The binder, a nanobody, covers a patch of helices, strands and loops on the ribosomal processing cysteine protease Prp from Anaerovibrio. Hydrophobic side chains lie among charged and polar ones on this surface. The binder's CDR2 loop makes most of the starting contacts, joined by CDR1, CDR3 and part of the framework.

Target sequence: MRRDRQKVDGGIEITVYRNKEDRIFGYTVAGHHGQRGSSIVCAGVSVLAQTTLKGLGEHLMRLHNLSRSNPDSLSAYLKYKVAPGDLQVRLTTDLDDITDALLETMLIGLYDIYDERIRENDLDGVHIFEIQQDQEV

Starting binder sequence: QVQLQESGGGLVQAGGSLRLSCVASGRISDSDAMVWFRQAPGKERKFVAAILDRFTSYAESVKGRFTISRDNAKNTVHLQMNSLKPEDTAVYYCHSYDYSTGDNYWGKGTQVTVSS

Here is the predicted structure of the unmutated complex.
């Protein structure tokens, strides 16, 4: 396991990438190594992030008429990594209203979780960063 | 409680192939990630491959040689290992992480030995 990438011991770090038009094109979720990953907060973050990836995949497969029998067919439109403690998702194709809706809905849910943690004075559990970056299309 | 059981390990010559299987009992949602790790003697357990729904990821050292796949009807995940090298020698572990609860499930491992 690589230690040089974790910034928050026991917490979850979420990064959301927006382009110059303020549209979300990607996100990462880090820090679920099981110690504090059994909390309902970690479960909520994980479900939101994973479901969004599945929704993006389903949308892109329909939009581009891709075969479900080819597991690498999405790699032309979506770069991703699904590994323990390291979920990375980036669209490498034009954004549309459906990608916007899926990603903004995910972010709404993530901020709902974050706001609940603040209300409960648990400041070390979830961190959300939004970063402006050029999309690689 | 989920129980994971690996099979398909063995001794093989370099350049050969093996197919590992991991059968889950009491399987958690199809949405959960299934992961292969490996551990060489005296070394830390290392990530090999993962599958989440239709999405797969591989360690760089095995990309192009190993393929992870999932048979939801049989509650089984597979690791097809081609072009095996002596450095692939390790105990291979199947792992499931239940993101909804944070529970970790591990198999007991299966030995893979690649002779030069």
């Amino acid at each position: 396991m690589r230690r040089d990438r974790q910034k928050v011991d026991g917490g979850i770090e979420i990064t959301v990438y927006r382009n110059k038009e303020d549209r979300i094109f990607g996100y990462t979720v880090a820090g679920h190594h099981g110690q504090r990953g059994s909390s309902i907060v970690c479960a909520g973050v994980s479900v939101l992030a994973q479901t969004t990836l599945k929704g993006l995949g389903e949308h892109l497969m329909r939009l581009h008429n891709l075969s479900r029998s080819n597991p690498d067919s999405l790699s032309a439109y979506l770069k991703y990594k699904v590994a323990p403690g390291d979920l990375q998702v980036r669209l490498t194709t034009d954004l549309d209203d459906i990608t916007d809706a899926l990603l903004e809905t995910m972010l709404i849910g993530l901020y709902d979780i974050y706001d609940e943690r603040i209300r409960e004075n648990d400041l070390d559990g979830v961190h959300i960063f939004e970063i402006q970056q050029d999309q690689e299309v | 409680q989920v129980q994971l059981q690996e099979s398909g390990g063995g001794l093989v010559q370099a350049g050969g192939s093996l197919r590992l299987s991991c059968v889950a009992s009491g399987r958690i949602s199809d949405s959960d990630a299934m992961v292969w790790f490996r551990q060489a003697p005296g070394k830390e357990r290392k990530f090999v491959a993962a599958i989440l729904d239709r999405f797969t990821s591989y360690a760089e050292s095995v990309k192009g040689r190993f393929t992870i796949s999932r048979d939801n009807a049989k509650n089984t995940v597979h690791l097809q290992m081609n072009s095996l090298k002596p450095e692939d020698t390790a105990v291979y572990y199947c792992h499931s992480y239940d993101y909804s609860t944070g529970d970790n499930y591990w198999g007991k491992g299966t030995q893979v030995t690649v002779s030069s």

Every effect described here rests on a prediction, with structures and outcomes alike computed rather than measured. Residues are numbered sequentially along each chain, without an antibody numbering scheme. Each mutant is built on and compared with the baseline, the best design so far.

## Mutant 1: position 99

We begin with arginine in place of Tyr99, a CDR3 residue resting against target Ser46. Predicted binding is weaker than that of the baseline, so tyrosine stays. The mutant has no reliable placement on the target, leaving no contacts to explain the loss.

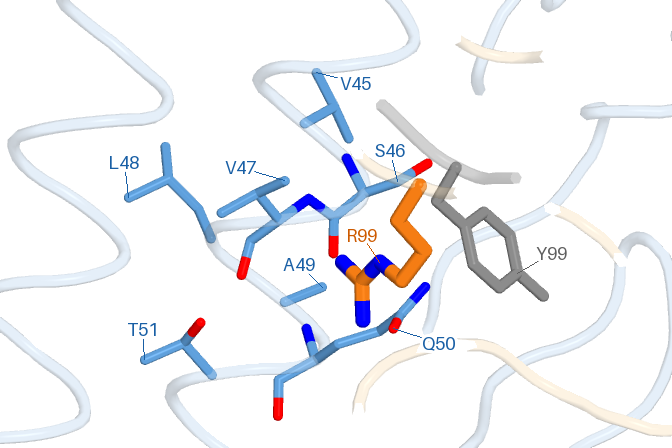
Arginine (orange) in place of Tyr99 (gray), overlaid on the baseline pose, with target residues including Ser46, Val47 and Gln50 in blue. In every panel, a dashed line is a polar contact in that particular model; some don't hold up in repeat predictions, and the text doesn't count them.

## Mutant 2: position 52

Next comes serine in place of Leu52, which sits in CDR2 against target Gln50 and Val82. With serine present, modelled binding appears greatly diminished, and leucine is retained. No dependable bound arrangement emerges. A small polar side chain probably cannot supply leucine's nonpolar packing.

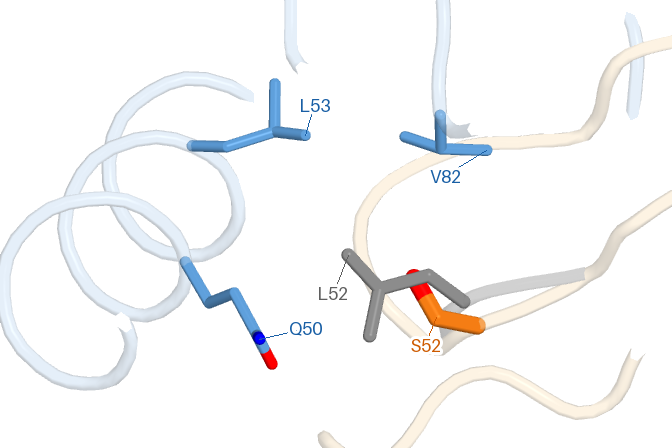
Serine in place of Leu52, overlaid on the baseline pose near target Gln50, Leu53 and Val82.

## Mutant 3: position 52

Now consider histidine in place of Leu52, again facing target Gln50 and Val82. Were this mutation made, binding would be expected to suffer badly, so the baseline stands. The binder's placement is again uncertain. Histidine is much larger than serine, which suggests that bulk alone cannot replace leucine.

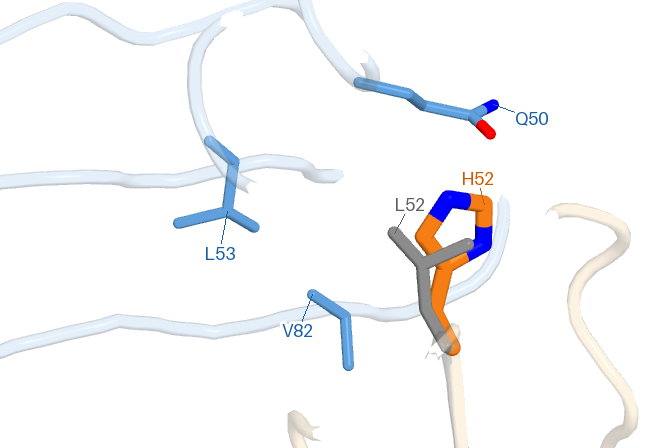
Histidine in place of Leu52, superimposed on the baseline pose beside target Gln50, Leu53 and Val82.

## Mutant 4: position 97

This mutant has aspartate in place of Tyr97, a CDR3 residue that hydrogen-bonds to the backbone of target His32. Think of it as a predicted upgrade to binding, and as the new baseline. Asp97 hydrogen-bonds to target His33 instead. A short carboxylate may suit this histidine-bearing stretch better than a long aromatic side chain.

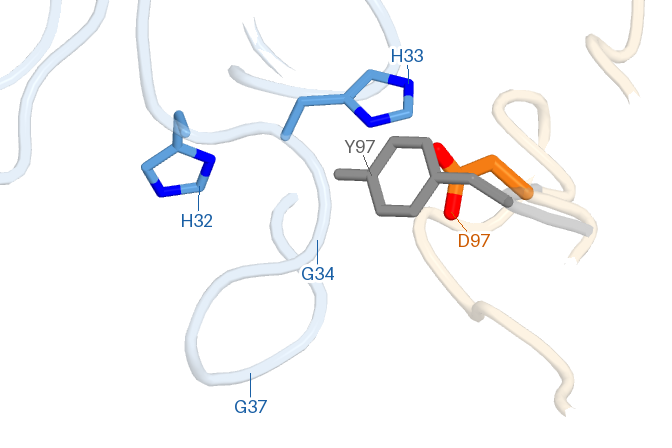
Aspartate in place of Tyr97, with target His32, His33, Gly34 and Gly37.

## Mutant 5: positions 52 and 99

Two mutations come together: isoleucine in place of Leu52 and phenylalanine in place of Tyr99. The leucine touches target Gln50 and Val82, while the tyrosine now lies against target Ser46, Val47 and Gln50. The pair's computed binding is far weaker than the baseline's, and neither is kept. No trustworthy pose results. Both changes are chemically modest, a shifted branch and a lost hydroxyl, and this mutant alone cannot separate their effects.

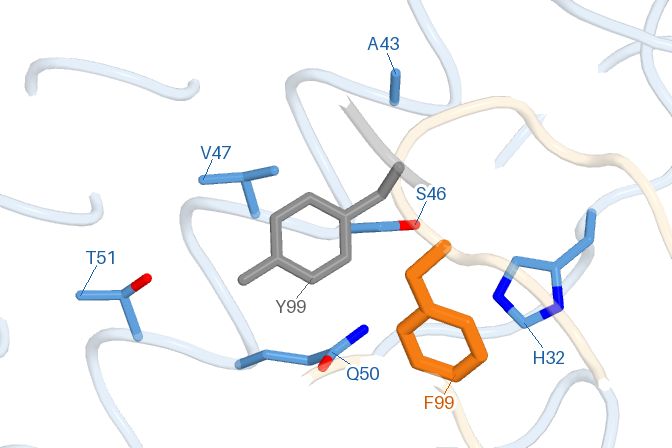
Phenylalanine in place of Tyr99, among target residues including Ser46, Val47 and Gln50.

## Mutant 6: position 54

Here we have isoleucine in place of Arg54, a CDR2 residue that touches target Met61 and Leu74 and sits near the like charge of target Arg68. With isoleucine present, predicted binding appears enhanced, and the mutation joins the baseline. Ile54 lies against target Met61 and Pro71. Binder Asp53 gains a salt bridge to target Arg68, although binder Phe55 loses touch with target Leu78. The likely benefit is that a repulsion gives way to an attraction while nonpolar packing continues.

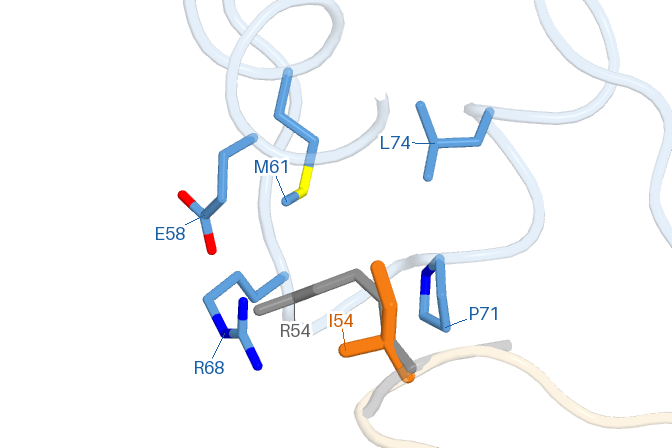
Isoleucine in place of Arg54, with target Glu58, Met61, Arg68, Pro71 and Leu74.

## Mutant 7: position 55

Take leucine in place of Phe55, whose ring reaches from CDR2 to target Leu53, Lys54, Leu74, Tyr80 and Val82. This mutation would be expected to compromise binding, so phenylalanine stays. Leu55 reaches only target Leu53 and Tyr80. Elsewhere, binder Leu52 meets target Lys54, and binder Thr56 gains a backbone hydrogen bond to target Tyr80. These additions apparently cannot make up for the ring's broad coverage.

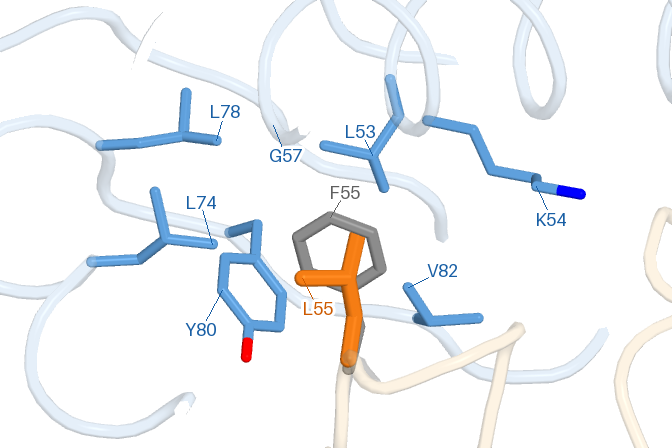
Leucine in place of Phe55, near target Leu53, Lys54, Leu74, Tyr80 and Val82.

## Mutant 8: positions 35 and 55

This mutant combines glutamate in place of Val35, which touches target Pro84 from CDR1, with methionine in place of Phe55, in the patch just described. Count the pair as a downgrade to modelled binding, with neither carried forward. Glu35 still touches target Pro84, Met55 keeps the ring's partners except target Val82, and binder Leu52 gains target Lys54. A charge in a nonpolar contact, the missing ring, or both could be responsible.

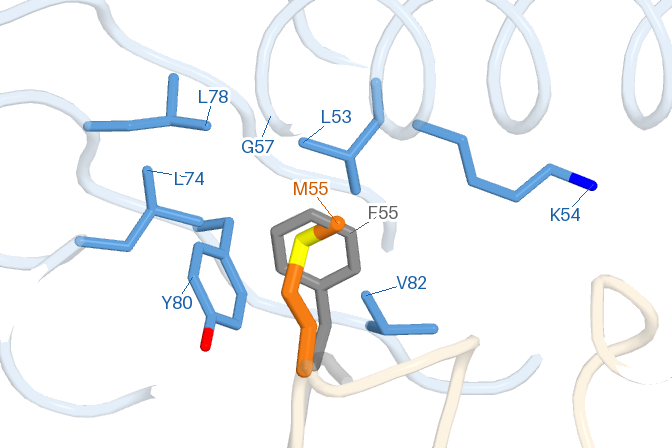
Methionine in place of Phe55, near target Leu53, Lys54, Leu74, Tyr80 and Val82.

## Mutant 9: position 52

The mutation is arginine in place of Leu52, whose partner in the current baseline is target Gln50. Predicted binding is much weaker than that of the baseline, which is retained. The complex cannot be modelled with confidence. A long, charged side chain plausibly fits poorly in the space leucine occupies.

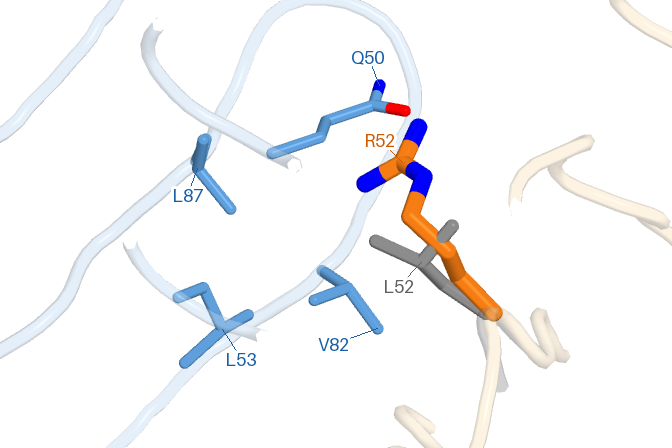
Arginine in place of Leu52, overlaid on the baseline pose with target Gln50, Leu53, Val82 and Leu87.

## Mutant 10: position 104

Now we have glutamine in place of Asn104, a CDR3 residue that only grazes target Arg36 and Gly37. With glutamine present, computed binding appears essentially unaffected, and the baseline stands. Gln104 brushes target His33 and Gly34, and binder Tyr99 gains a hydrogen bond to target Thr51. Exchanging similar amides at so peripheral a site probably matters little.

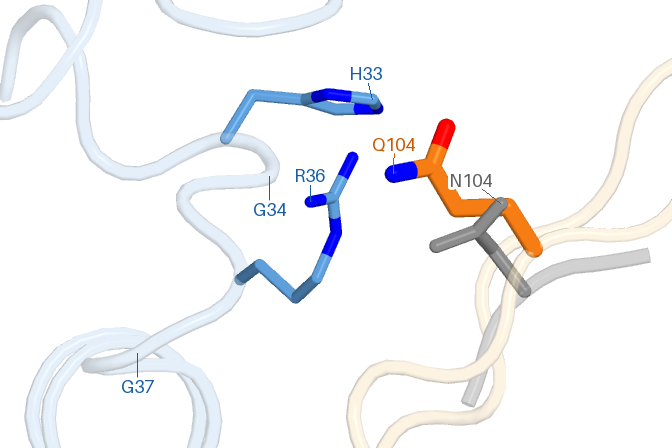
Glutamine in place of Asn104, with target His33, Gly34, Arg36 and Gly37.

## Mutant 11: position 55

Consider isoleucine in place of Phe55, the ring contacting target Leu53, Lys54, Leu74, Tyr80 and Val82. Binding would be expected to fall sharply, so the mutation is dropped. Ile55 keeps only target Leu53 and Tyr80. Binder Ile54 trades target Pro71 for Arg68, and binder Leu52 gains target Lys54. Reduced coverage is again a likely cause. Leucine kept the same partners at less cost, so isoleucine's branching near the backbone may add a penalty.

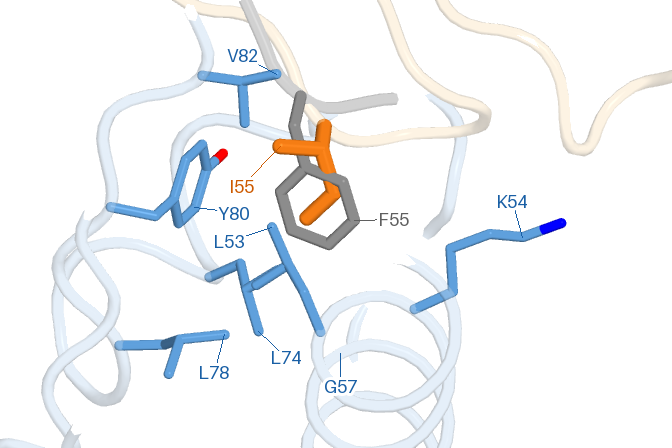
Isoleucine in place of Phe55, near target Leu53, Lys54, Leu74, Tyr80 and Val82.

## Mutant 12: positions 56 and 104

This mutant carries tyrosine in place of Thr56 and glycine in place of Asn104. The threonine, in CDR2, skims target Tyr80 and Val82, and the asparagine skims target Arg36 and Gly37. Think of the pair as an upgrade to predicted binding, with both entering the baseline. Tyr56 hydrogen-bonds to target Asp72 and makes a backbone hydrogen bond with target Tyr80, while Gly104 has no persistent partner. Tyrosine's longer reach is a plausible explanation, but neither mutation is tested alone.

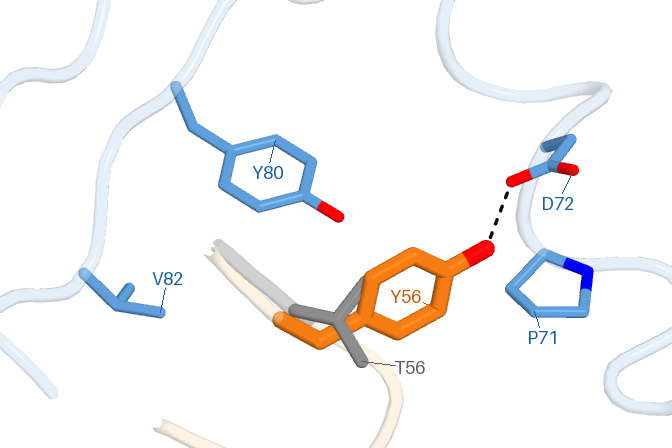
Tyrosine in place of Thr56, with target Pro71, Asp72, Tyr80 and Val82.

## Mutant 13: positions 53 and 55

Next are glycine in place of Asp53 and arginine in place of Phe55. The aspartate touches target Lys54 and forms a salt bridge with target Arg68, though it lies near the like charge of target Glu58. The ring occupies its largely hydrophobic patch. With both mutations present, modelled binding appears severely diminished, and neither is kept. No reliable pose is found. Removing the salt bridge and putting a charge among nonpolar groups could each contribute.

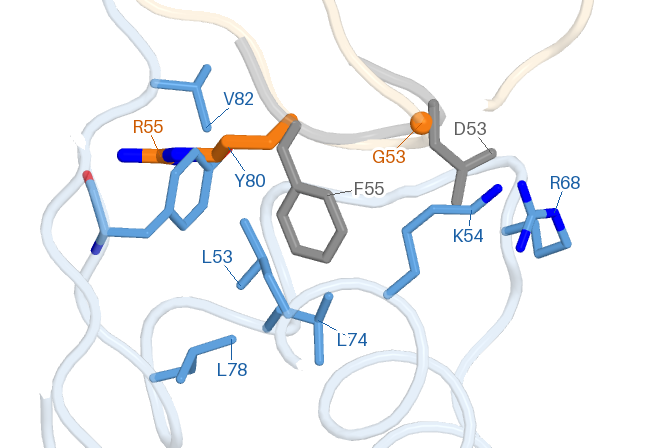
Glycine in place of Asp53 and arginine in place of Phe55, overlaid on the baseline pose near target Lys54, Arg68, Leu74 and Tyr80.

## Mutant 14: position 99

Here phenylalanine in place of Tyr99 comes alone. The tyrosine touches target Val47 and Gln50 and hydrogen-bonds to the latter. Binding would be expected to stay about the same, so the baseline holds. Phe99 contacts target Ala43, Ser46, Val47 and Gln50. Binder Ile54 gains target Leu74, while binder Ser31 loses its hydrogen bond to target Lys54. The tyrosine hydroxyl seems dispensable, which points to Ile52 as the problem in mutant 5, although the baseline has since changed.

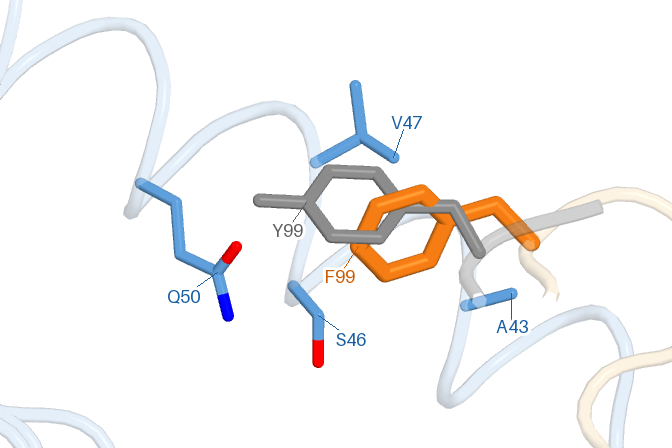
Phenylalanine in place of Tyr99, with target Ala43, Ser46, Val47 and Gln50.

## Mutant 15: positions 55 and 57

This mutant pairs isoleucine in place of Phe55 with threonine in place of Ser57. The ring covers its usual patch, and the serine touches target Val82 and hydrogen-bonds to its backbone. Regard the pair as a large downgrade to predicted binding, with neither adopted. The binder cannot be placed reliably. Ile55 was already very costly alone, so threonine's effect remains unknown.

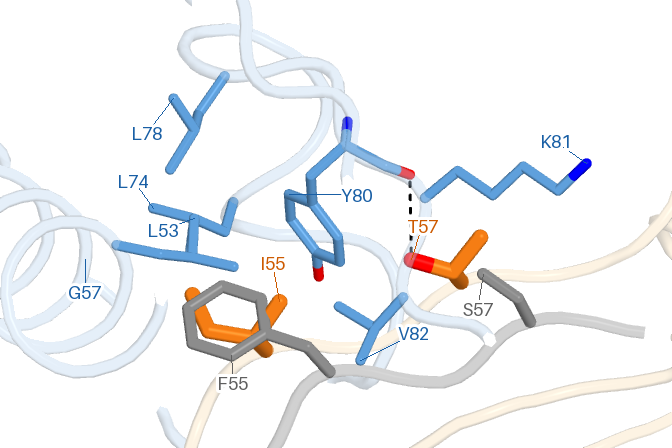
Isoleucine in place of Phe55 and threonine in place of Ser57, overlaid on the baseline pose near target Leu53, Tyr80, Lys81 and Val82.

## What the target favors

The best design is mutant 12, which carries Ile54, Tyr56, Asp97 and Gly104. Its predicted binding is far better than the starting binder's, and its interface is modelled with moderate confidence.

Final binder sequence: QVQLQESGGGLVQAGGSLRLSCVASGRISDSDAMVWFRQAPGKERKFVAAILDIFYSYAESVKGRFTISRDNAKNTVHLQMNSLKPEDTAVYYCHSDDYSTGDGYWGKGTQVTVSS

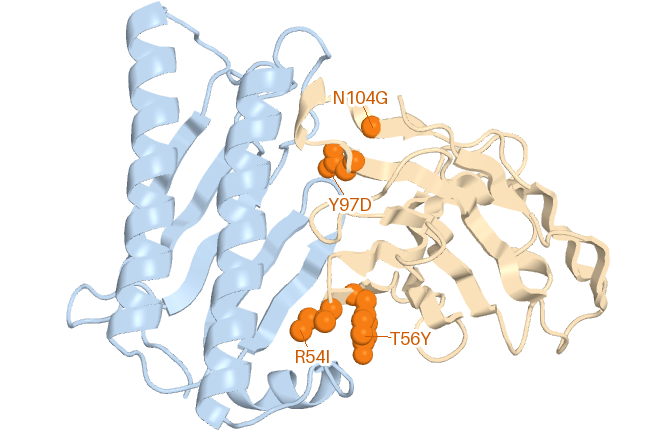
The whole final complex, with the target pale blue, the binder pale orange and side chains that differ from the start as orange spheres.

The predictions favor an interface carried by CDR2. The binder does best with leucine at 52 against target Gln50, and phenylalanine at 55 spanning the patch around target Leu53, Leu74 and Tyr80. A nonpolar residue at 54 suits target Met61 and Pro71, and seems to let binder Asp53 pair with target Arg68. Hydrogen bonds come from binder Ser31, Ser57 and Tyr56, the last favored only as tested, alongside Gly104. In CDR3, aspartate is preferred to tyrosine at 97, and either tyrosine or phenylalanine serves at 99. Binder Val35, Phe37 and Phe47 provide nonpolar cover for target Pro84, though none is tested individually.

The predictions disfavor arginine at binder positions 52, 54 and 99, small or polar residues at 52, and loss of the ring at 55. Even hydrophobic replacements at 52 and 55 deserve caution, since shape appears to matter there along with hydrophobicity.